Q: The target is 7,8-dihydroneopterin aldolase from a Chloroflexota bacterium.

Target sequence: MIESSSAHGADRLVIRGLELRCVVGVEDWERRMAQRLVVDVEVRGDFSTAADSDDFREALDYRAPCVQAAEIAAQGEYRLVETLADRIAGAVLRLSDRVEEVSVSVFKPLALAGFGKAEVRVEVVRGR

Starting minibinder sequence: DDDDDDDERERRARAHNEFLESLRYDFREARKEAGKNSERLPERLRELVEAAISYSRARNASPEEREALMEILRELFADNERRSAFLDAWLRHQ

Predicted complex (target, then binder):
Amino acid sequence: MIESSSAHGADRLVIRGLELRCVVGVEDWERRMAQRLVVDVEVRGDFSTAADSDDFREALDYRAPCVQAAEIAAQGEYRLVETLADRIAGAVLRLSDRVEEVSVSVFKPLALAGFGKAEVRVEVVRGR
Amino acid sequence: DDDDDDDERERRARAHNEFLESLRYDFREARKEAGKNSERLPERLRELVEAAISYSRARNASPEEREALMEILRELFADNERRSAFLDAWLRHQ
């Protein structure tokens, strides 16, 4: 991956630690109840218009990705964390034409609980 | 190594507590959604008991972990047994 410099306008909005509750997984107990997930969302785009104008109406509302993620998690049931992450990324990508790429990372605390200390975090990236 | 054993116990306890809190959360949300239509809460409790049993088997829960789980289920049942008993009596008089 070629690392972008600040001169190329590859700006990012980063939301970390968003707690969601979602039915996710394939095990019997997982189908019967919601689990706590921790979600990070990273939105890449060009924020120069907002920065130049200092006008909140030109900015991407950083609450909107949180609302989308929460609604998708609460209103759906998924077998795969990848599916949940994909749905969130797509919804956030559609929030604005200024959004060029979305990365969604999902930490599922109980994913590998039957395997001792193992932890899993799934990241998906979706772009235009 | 004693430090490794203590770390594993703490991680296992944390995972177990994570499951317990998720169980409570699910029930609290079911109560909110049921509102005045609490007829569905007994079925939800049954499903949560089945989830707890399934989880306990998947994790080879210790006797202590199973007892902690059962205590939480008793709390949920106690609250909903009164509500369920009230609804049963109400329905009999309809």
């Amino acid at each position: 991956m070629i690392e972008s410099s600040s001169a190329h306008g590859a700006d990012r909005l980063v939301i970390r630690g968003l707690e969601l509750r979602c039915v996710v997984g394939v095990e019997d107990w997982e189908r019967r109840m919601a689990q706590r997930l921790v979600v990070d969302v990273e939105v890449r785009g060009d924020f120069s218009t907002a920065a130049d104008s200092d006008d909140f109406r030109e900015a991407l509302d950083y609450r909107a990705p949180c609302v989308q993620a929460a609604e998708i998690a609460a209103q759906g049931e998924y077998r795969l964390v990848e599916t949940l992450a994909d749905r969130i990324a797509g919804a956030v990508l559609r929030l604005s034409d200024r959004v060029e790429e979305v990365s969604v990372s999902v930490f599922k605390p109980l994913a590998l609980a039957g395997f001792g200390k193992a932890e899993v975090r799934v990241e998906v990236v979706r772009g235009r | 190594d004693d430090d490794d054993d203590d770390d594993e116990r703490e991680r296992r306890a944390r995972a177990h507590n994570e499951f317990l809190e998720s169980l409570r959360y699910d029930f609290r949300e079911a109560r909110k959604e049921a509102g005045k239509n609490s007829e569905r809460l007994p079925e939800r409790l049954r499903e949560l008991v089945e989830a707890a049993i399934s989880y306990s088997r998947a994790r080879n829960a210790s006797p202590e972990e199973r007892e902690a789980l059962m205590e939480i289920l008793r709390e949920l049942f106690a609250d909903n047994e009164r509500r369920s008993a009230f609804l049963d009596a109400w329905l009999r008089h309809q």

A: All structures and binding outcomes here come from computation, not measurement.

Q: What does isoleucine in place of the binder's Glu8 do?

A: Predicted binding is about the same. Glu8, in helix 1, only grazes the target's Gly116, and isoleucine makes no lasting contact. The starting sequence remains the working design.

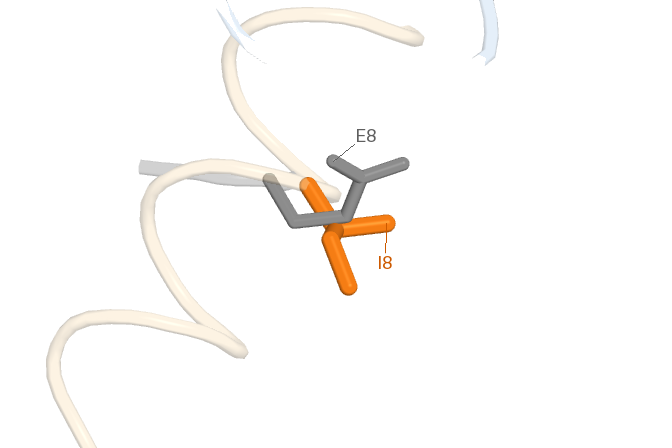
Isoleucine in place of Glu8, with the old binder overlaid on the new pose (old side chain gray, new orange; target residues, blue elsewhere, are too distant to draw). Only one of the repeated predictions is pictured each time, with dashes for its possible hydrogen bonds; some don't hold up in repeat predictions, and the text doesn't count them.

Q: What about tyrosine in place of both Leu23 and Ala51, with methionine in place of Arg59?

A: This design is far inferior by the score and has no reliable placement. Originally, Leu23 rests against the target's Met33, Ala51 nestles among its Trp29, Arg32 and Met33, and Arg59 hydrogen-bonds to its Leu110 backbone. The rings may crowd a tight site, though no change is tested alone.

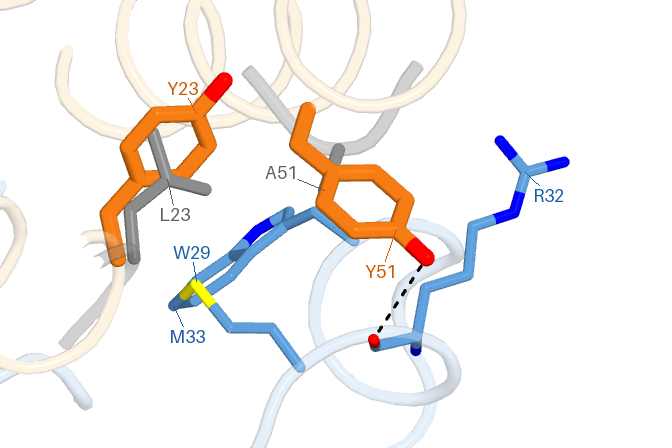
Tyrosine in place of Ala51 and Leu23, with target Trp29, Arg32 and Met33.

Q: And isoleucine in place of Arg11?

A: Predicted binding is stronger. In helix 1, Arg11 puts a positive charge beside the target's Lys117. Isoleucine lies against both Gly116 and Lys117, so relief of repulsion plausibly explains the gain, even though the binder's Glu50 loses its salt bridge to target Arg32. This becomes the working design.

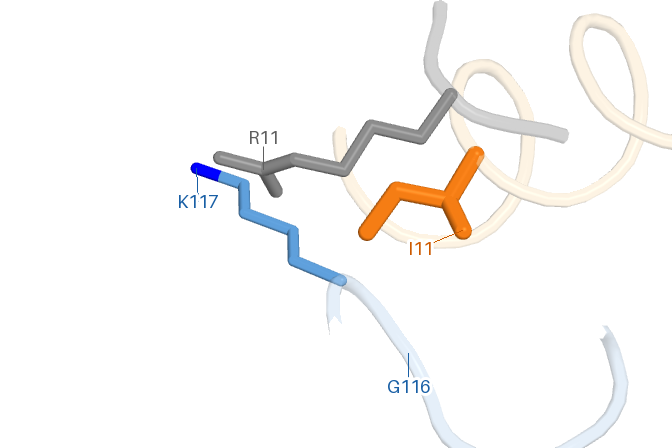
Isoleucine in place of Arg11, with target Gly116 and Lys117.

Q: How about phenylalanine in place of Leu23, tyrosine in place of Leu48 and leucine in place of Tyr55?

A: Together they are predicted to destabilize the complex greatly, leaving the pose uncertain. In the working design, both leucines reach the target's Met33, Leu48 only just, while Tyr55 leans on its Trp29. Added bulk or the missing ring could be responsible.

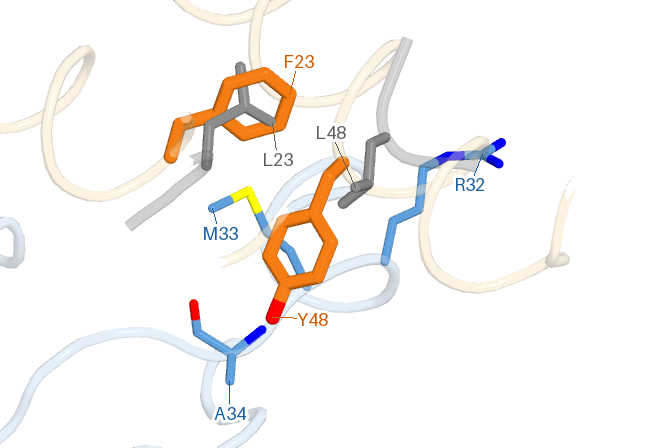
Tyrosine in place of Leu48 and phenylalanine in place of Leu23, overlaid on the earlier pose, with target Arg32, Met33 and Ala34.

Q: What comes of arginine in place of Tyr25, glutamate in place of Asp26 and leucine in place of Ala58?

A: The set is computed to be very unfavorable, and no dependable pose emerges. Tyr25 lies along the target's Arg21, where another arginine might be repelled. Asp26 hydrogen-bonds to the target's Ala34 backbone, which may require a short side chain. Ala58 merely skirts target Glu27 and Trp29.

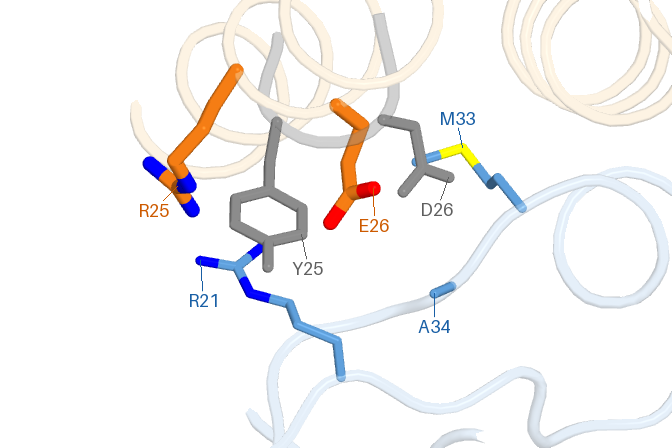
Glutamate in place of Asp26 and arginine in place of Tyr25, overlaid on the earlier pose, with target Arg21, Met33 and Ala34.

Q: Take methionine in place of Glu47, histidine in place of Glu50 and threonine in place of Ala51, all in helix 2.

A: Predicted binding is much weaker. Met47 and His50 have less contact with the target's Arg32 than the glutamates do, and Thr51 loses its Trp29. The binder's Asp26 and Arg44 also lose their hydrogen bonds to the target backbone, suggesting that the helices sit differently.

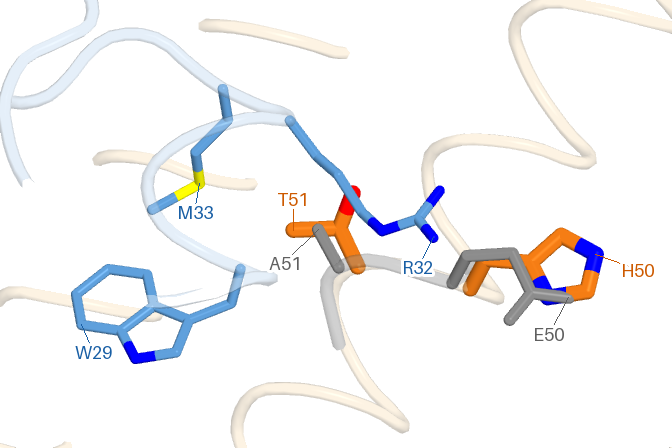
Threonine in place of Ala51 and histidine in place of Glu50, with target Trp29, Arg32 and Met33.

Q: What happens with histidine in place of Glu18, threonine in place of Tyr25 and leucine in place of Ala51?

A: The score marks this design as far inferior, and its placement is unresolved. It gives up Glu18's salt bridge to the target's Arg36 and the ring beside target Arg21, while enlarging position 51. Any of these could hurt.

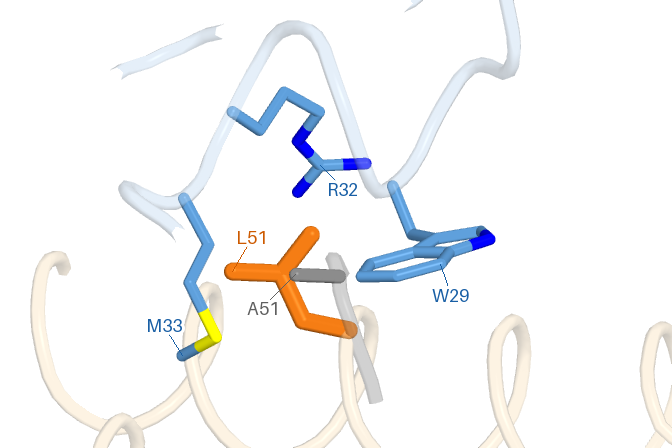
Leucine in place of Ala51, with target Trp29, Arg32 and Met33.

Q: And leucine in place of both Ser22 and Ser54, plus glutamine in place of Glu50?

A: These are predicted to destabilize the complex severely, with no trustworthy pose. Ser54 hydrogen-bonds to the target's Asp28 and Trp29 backbone, which leucine's side chain cannot do. That is a plausible cause, but the changes at Ser22, loosely near target Arg21, and Glu50, against target Arg32, may contribute.

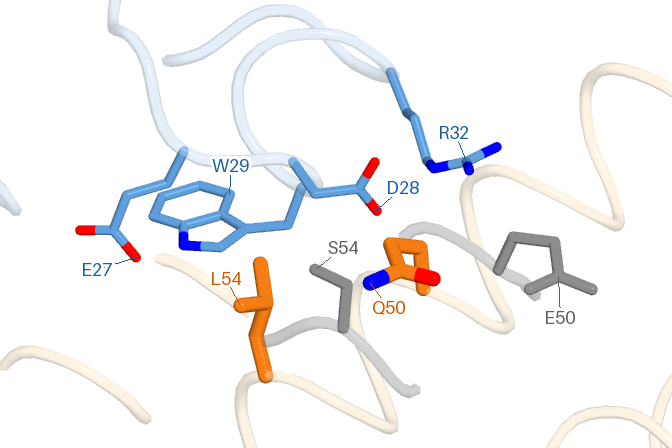
Leucine in place of Ser54 and glutamine in place of Glu50, overlaid on the earlier pose, with target Glu27, Asp28, Trp29 and Arg32.

Q: How does arginine in place of both Ala15 and Leu23 fare, with tyrosine in place of Arg44?

A: Predicted binding is far weaker, and the pose is in doubt. Ala15 only brushes the target's Leu110 and Ala113. The other changes put a charge where Leu23 meets the target's nonpolar Met33 and remove Arg44's hydrogen bond to its Arg32 backbone, both potentially costly.

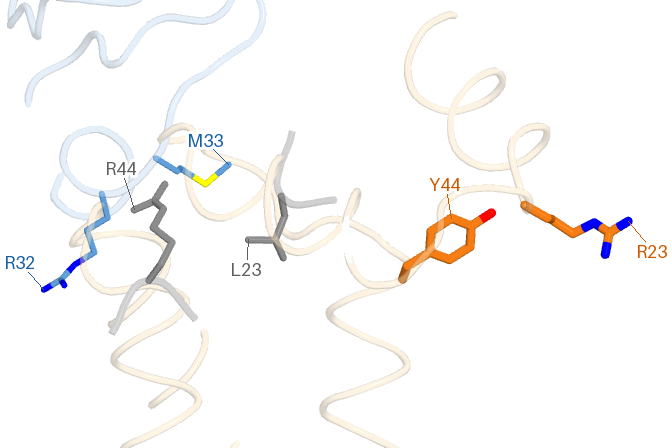
Tyrosine in place of Arg44 and arginine in place of Leu23, overlaid on the earlier pose, with target Arg32 and Met33.

Q: What of histidine in place of Ala15, aspartate in place of Ser22 and arginine in place of Ala68?

A: The combination is computed to be favorable and becomes the working design. His15 settles against the target's Ala113. Where serine makes only glancing contacts, Asp22 forms a salt bridge with target Arg21, touches Gln35 and hydrogen-bonds to the Arg36 backbone. Position 68, in helix 3, has no steady contact either way. This design alone cannot apportion the credit.

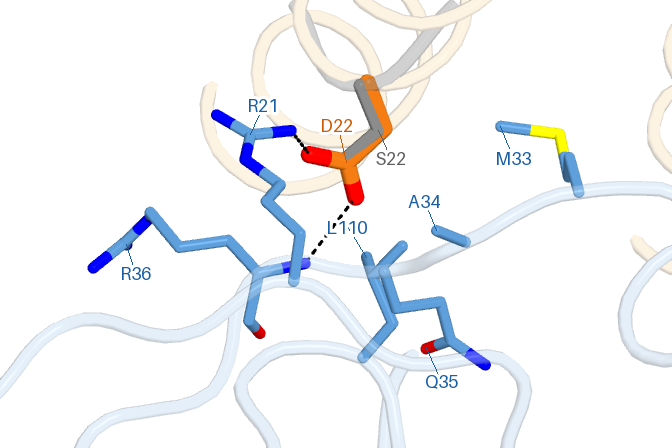
Aspartate in place of Ser22, with target Arg21, Met33, Ala34, Gln35, Arg36 and Leu110.

Q: Consider aspartate in place of Phe19, glutamate in place of Ser54 and tyrosine in place of Ala58.

A: This is far inferior by the score, with no convincing placement. Phe19 covers the target's Trp29 and Met33, a greasy patch ill suited to aspartate. Glutamate at 54 could repel target Asp28, and tyrosine adds bulk where Ala58 just reaches Trp29.

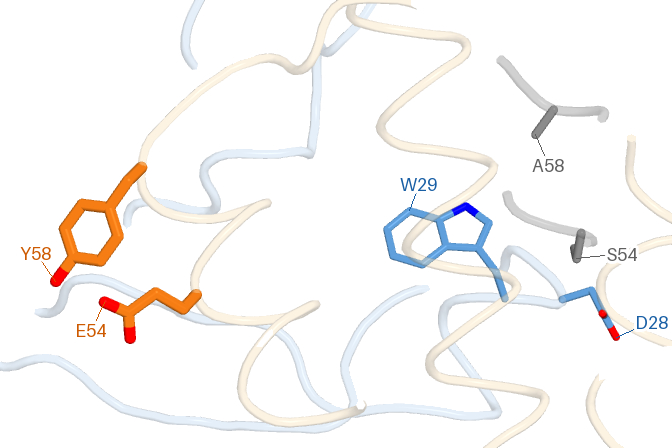
Glutamate in place of Ser54 and tyrosine in place of Ala58, overlaid on the earlier pose, with target Asp28 and Trp29.

Q: What about threonine in place of Leu48, valine in place of Ala51 and methionine in place of Tyr55?

A: They are computed to be highly unfavorable. Thr48 loses leucine's light contact with the target, though Met55 still meets target Trp29. Val51, like threonine earlier, loses Trp29, and the binder's Asp26 again loses its backbone hydrogen bond. The repetition suggests that branching at 51 disturbs the fit.

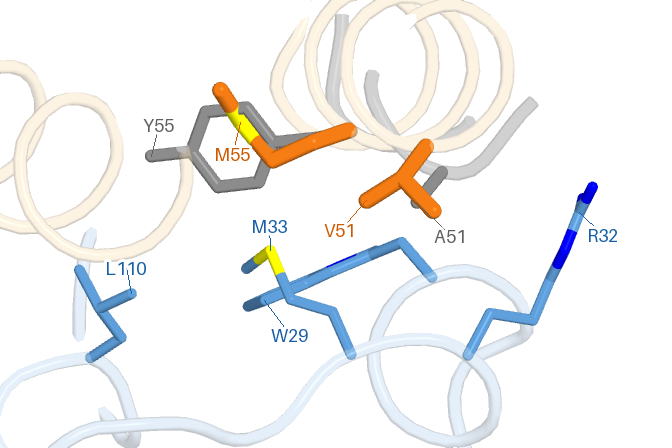
Valine in place of Ala51 and methionine in place of Tyr55, with target Trp29, Arg32, Met33 and Leu110.

Q: And tryptophan in place of Tyr25, leucine in place of Glu50 and phenylalanine in place of Tyr55?

A: Predicted binding is essentially unchanged, so the working design stands. The new rings keep their respective contacts with the target's Arg21 and Trp29. Leu50 still lies against target Arg32, without the salt bridge that Glu50 has regained. That bridge and Tyr55's hydroxyl both look dispensable.

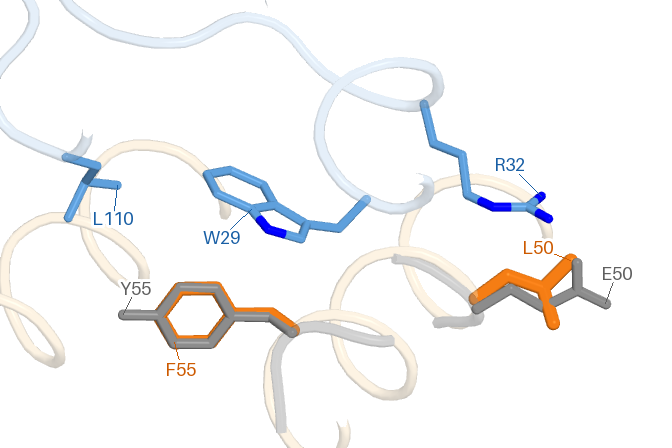
Phenylalanine in place of Tyr55 and leucine in place of Glu50, with target Trp29, Arg32 and Leu110.

Q: What does serine in place of Asp22 do on its own?

A: It is computed to be roughly neutral, despite losing the salt bridge to target Arg21 and the hydrogen bond to the Arg36 backbone. Asp22 stays, but the earlier gain does not seem to depend on it and may owe more to His15 or Arg68.

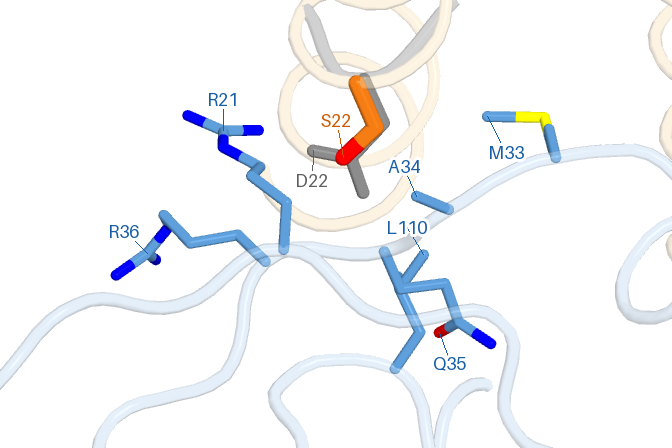
Serine in place of Asp22, with target Arg21, Met33, Ala34, Gln35, Arg36 and Leu110.

Q: How about phenylalanine in place of Glu18, asparagine in place of Asp22 and isoleucine in place of Tyr55?

A: Predicted binding becomes much weaker, with no settled pose. Since position 22 can spare its charge, suspicion falls more on losing Glu18's salt bridge to target Arg36 or Tyr55's ring against target Trp29.

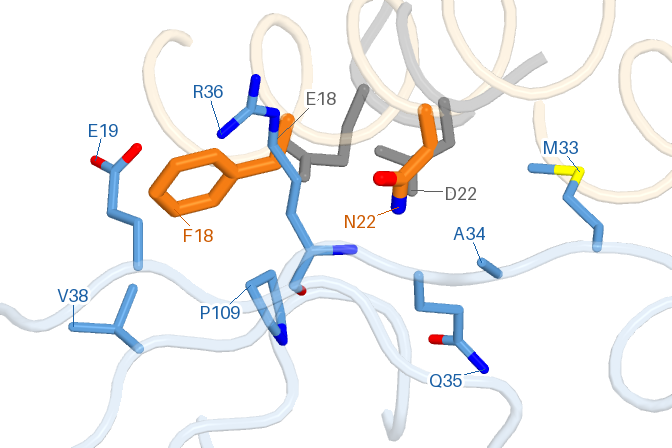
Asparagine in place of Asp22 and phenylalanine in place of Glu18, with target Glu19, Met33, Ala34, Gln35, Arg36, Val38 and Pro109.

Q: Take phenylalanine in place of Ile11, with arginine in place of both Glu21 and Glu50.

A: The score is about level, and nothing is carried forward. Phe11 keeps isoleucine's contacts with the target's Gly116 and Lys117, and binder position 21 still only skims target Arg21. Arg50 trades the salt bridge for a like charge beside target Arg32; the contacts do not explain why this is tolerated.

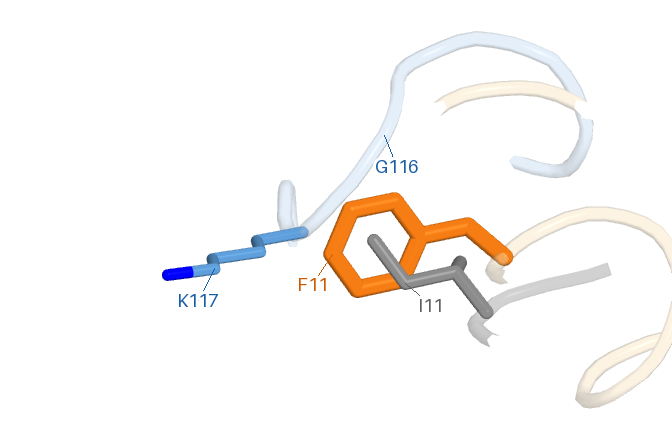
Phenylalanine in place of Ile11, with target Gly116 and Lys117.

Q: And phenylalanine in place of Tyr25?

A: Predicted binding hardly moves, and the change is not kept. Either ring lies along the target's Arg21, so the hydroxyl appears to add little.

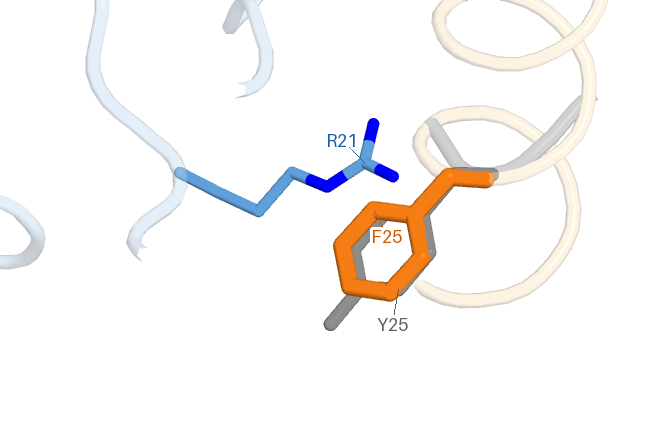
Phenylalanine in place of Tyr25, with target Arg21.

Q: What comes of tryptophan in place of Tyr25, asparagine in place of Asp26 and serine in place of Glu47?

A: This design is superior by the score and becomes the working design. Trp25 reaches the target's Ala34 as well as Arg21. Asn26 keeps the hydrogen bond to the Ala34 backbone and rests against that residue too. Ser47 hydrogen-bonds to target Arg32, which glutamate only brushes, and the binder's Leu48 closes on target Met33. A snugger fit may explain the gain, but Trp25 also appears in a neutral design, and no change is isolated.

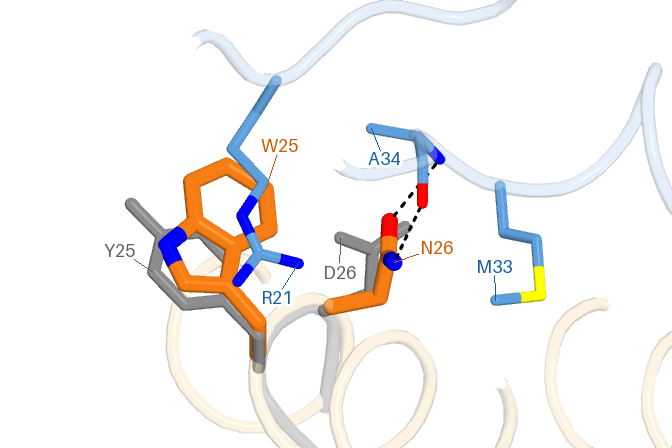
Asparagine in place of Asp26 and tryptophan in place of Tyr25, with target Arg21, Met33 and Ala34.

Q: What about leucine in place of Glu50, glutamine in place of Ala58 and aspartate in place of Leu87?

A: They are predicted to leave stability much as it is, and are not kept. Leu50 again touches target Arg32 without a salt bridge. Gln58 goes beyond alanine's faint contacts, meeting the target's Glu27 and hydrogen-bonding to its Trp29. Position 87, in helix 4, makes no lasting contact.

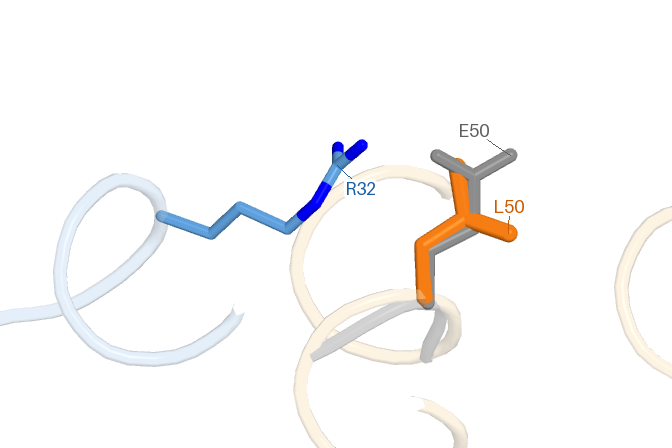
Leucine in place of Glu50, with target Arg32.

Q: Which design is best overall?

A: The one carrying Ile11, His15, Asp22, Trp25, Asn26, Ser47 and Arg68. Its predicted binding is far stronger than the starting design's, and its interface is modelled with confidence.

Its sequence: DDDDDDDEREIRARHHNEFLEDLRWNFREARKEAGKNSERLPERLRSLVEAAISYSRARNASPEERERLMEILRELFADNERRSAFLDAWLRHQ

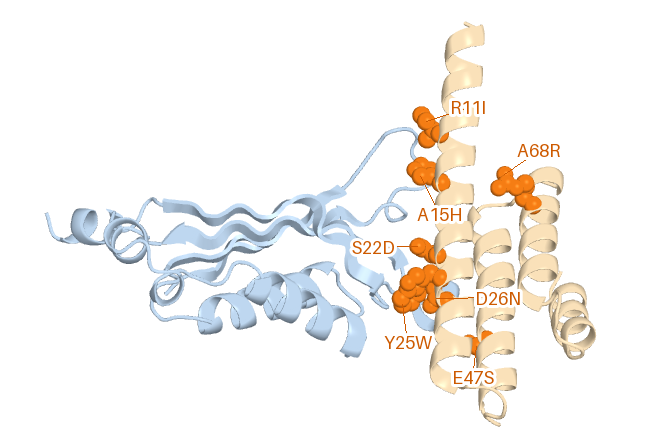
The final complex, with the target pale blue, the binder pale orange and side chains that differ from the start as orange spheres.

Q: What does this target want from a binder?

A: The predictions favor a close, largely nonpolar fit around the target's Trp29 and Met33, supplied by the binder's Phe19, Leu23, Ala51 and an aromatic ring at 55. Around that core, they favor keeping the binder's Glu18 opposite target Arg36, Ser54 beside target Asp28, and Arg44 and a short polar residue at 26 bonded to the target backbone.

Toward the edges, they favor a hydrophobic side chain at binder position 11, near target Lys117, and a ring at 25, along target Arg21. His15 and Ser47 belong to improved combinations, while the salt bridges from 22 and 50 appear optional.

The predictions argue against arginine at 11, anything larger than alanine at 51, bulky side chains at 54, charge at 19 or 23, and rings at 23. Only the first is tested alone; the rest are inferred from combined changes.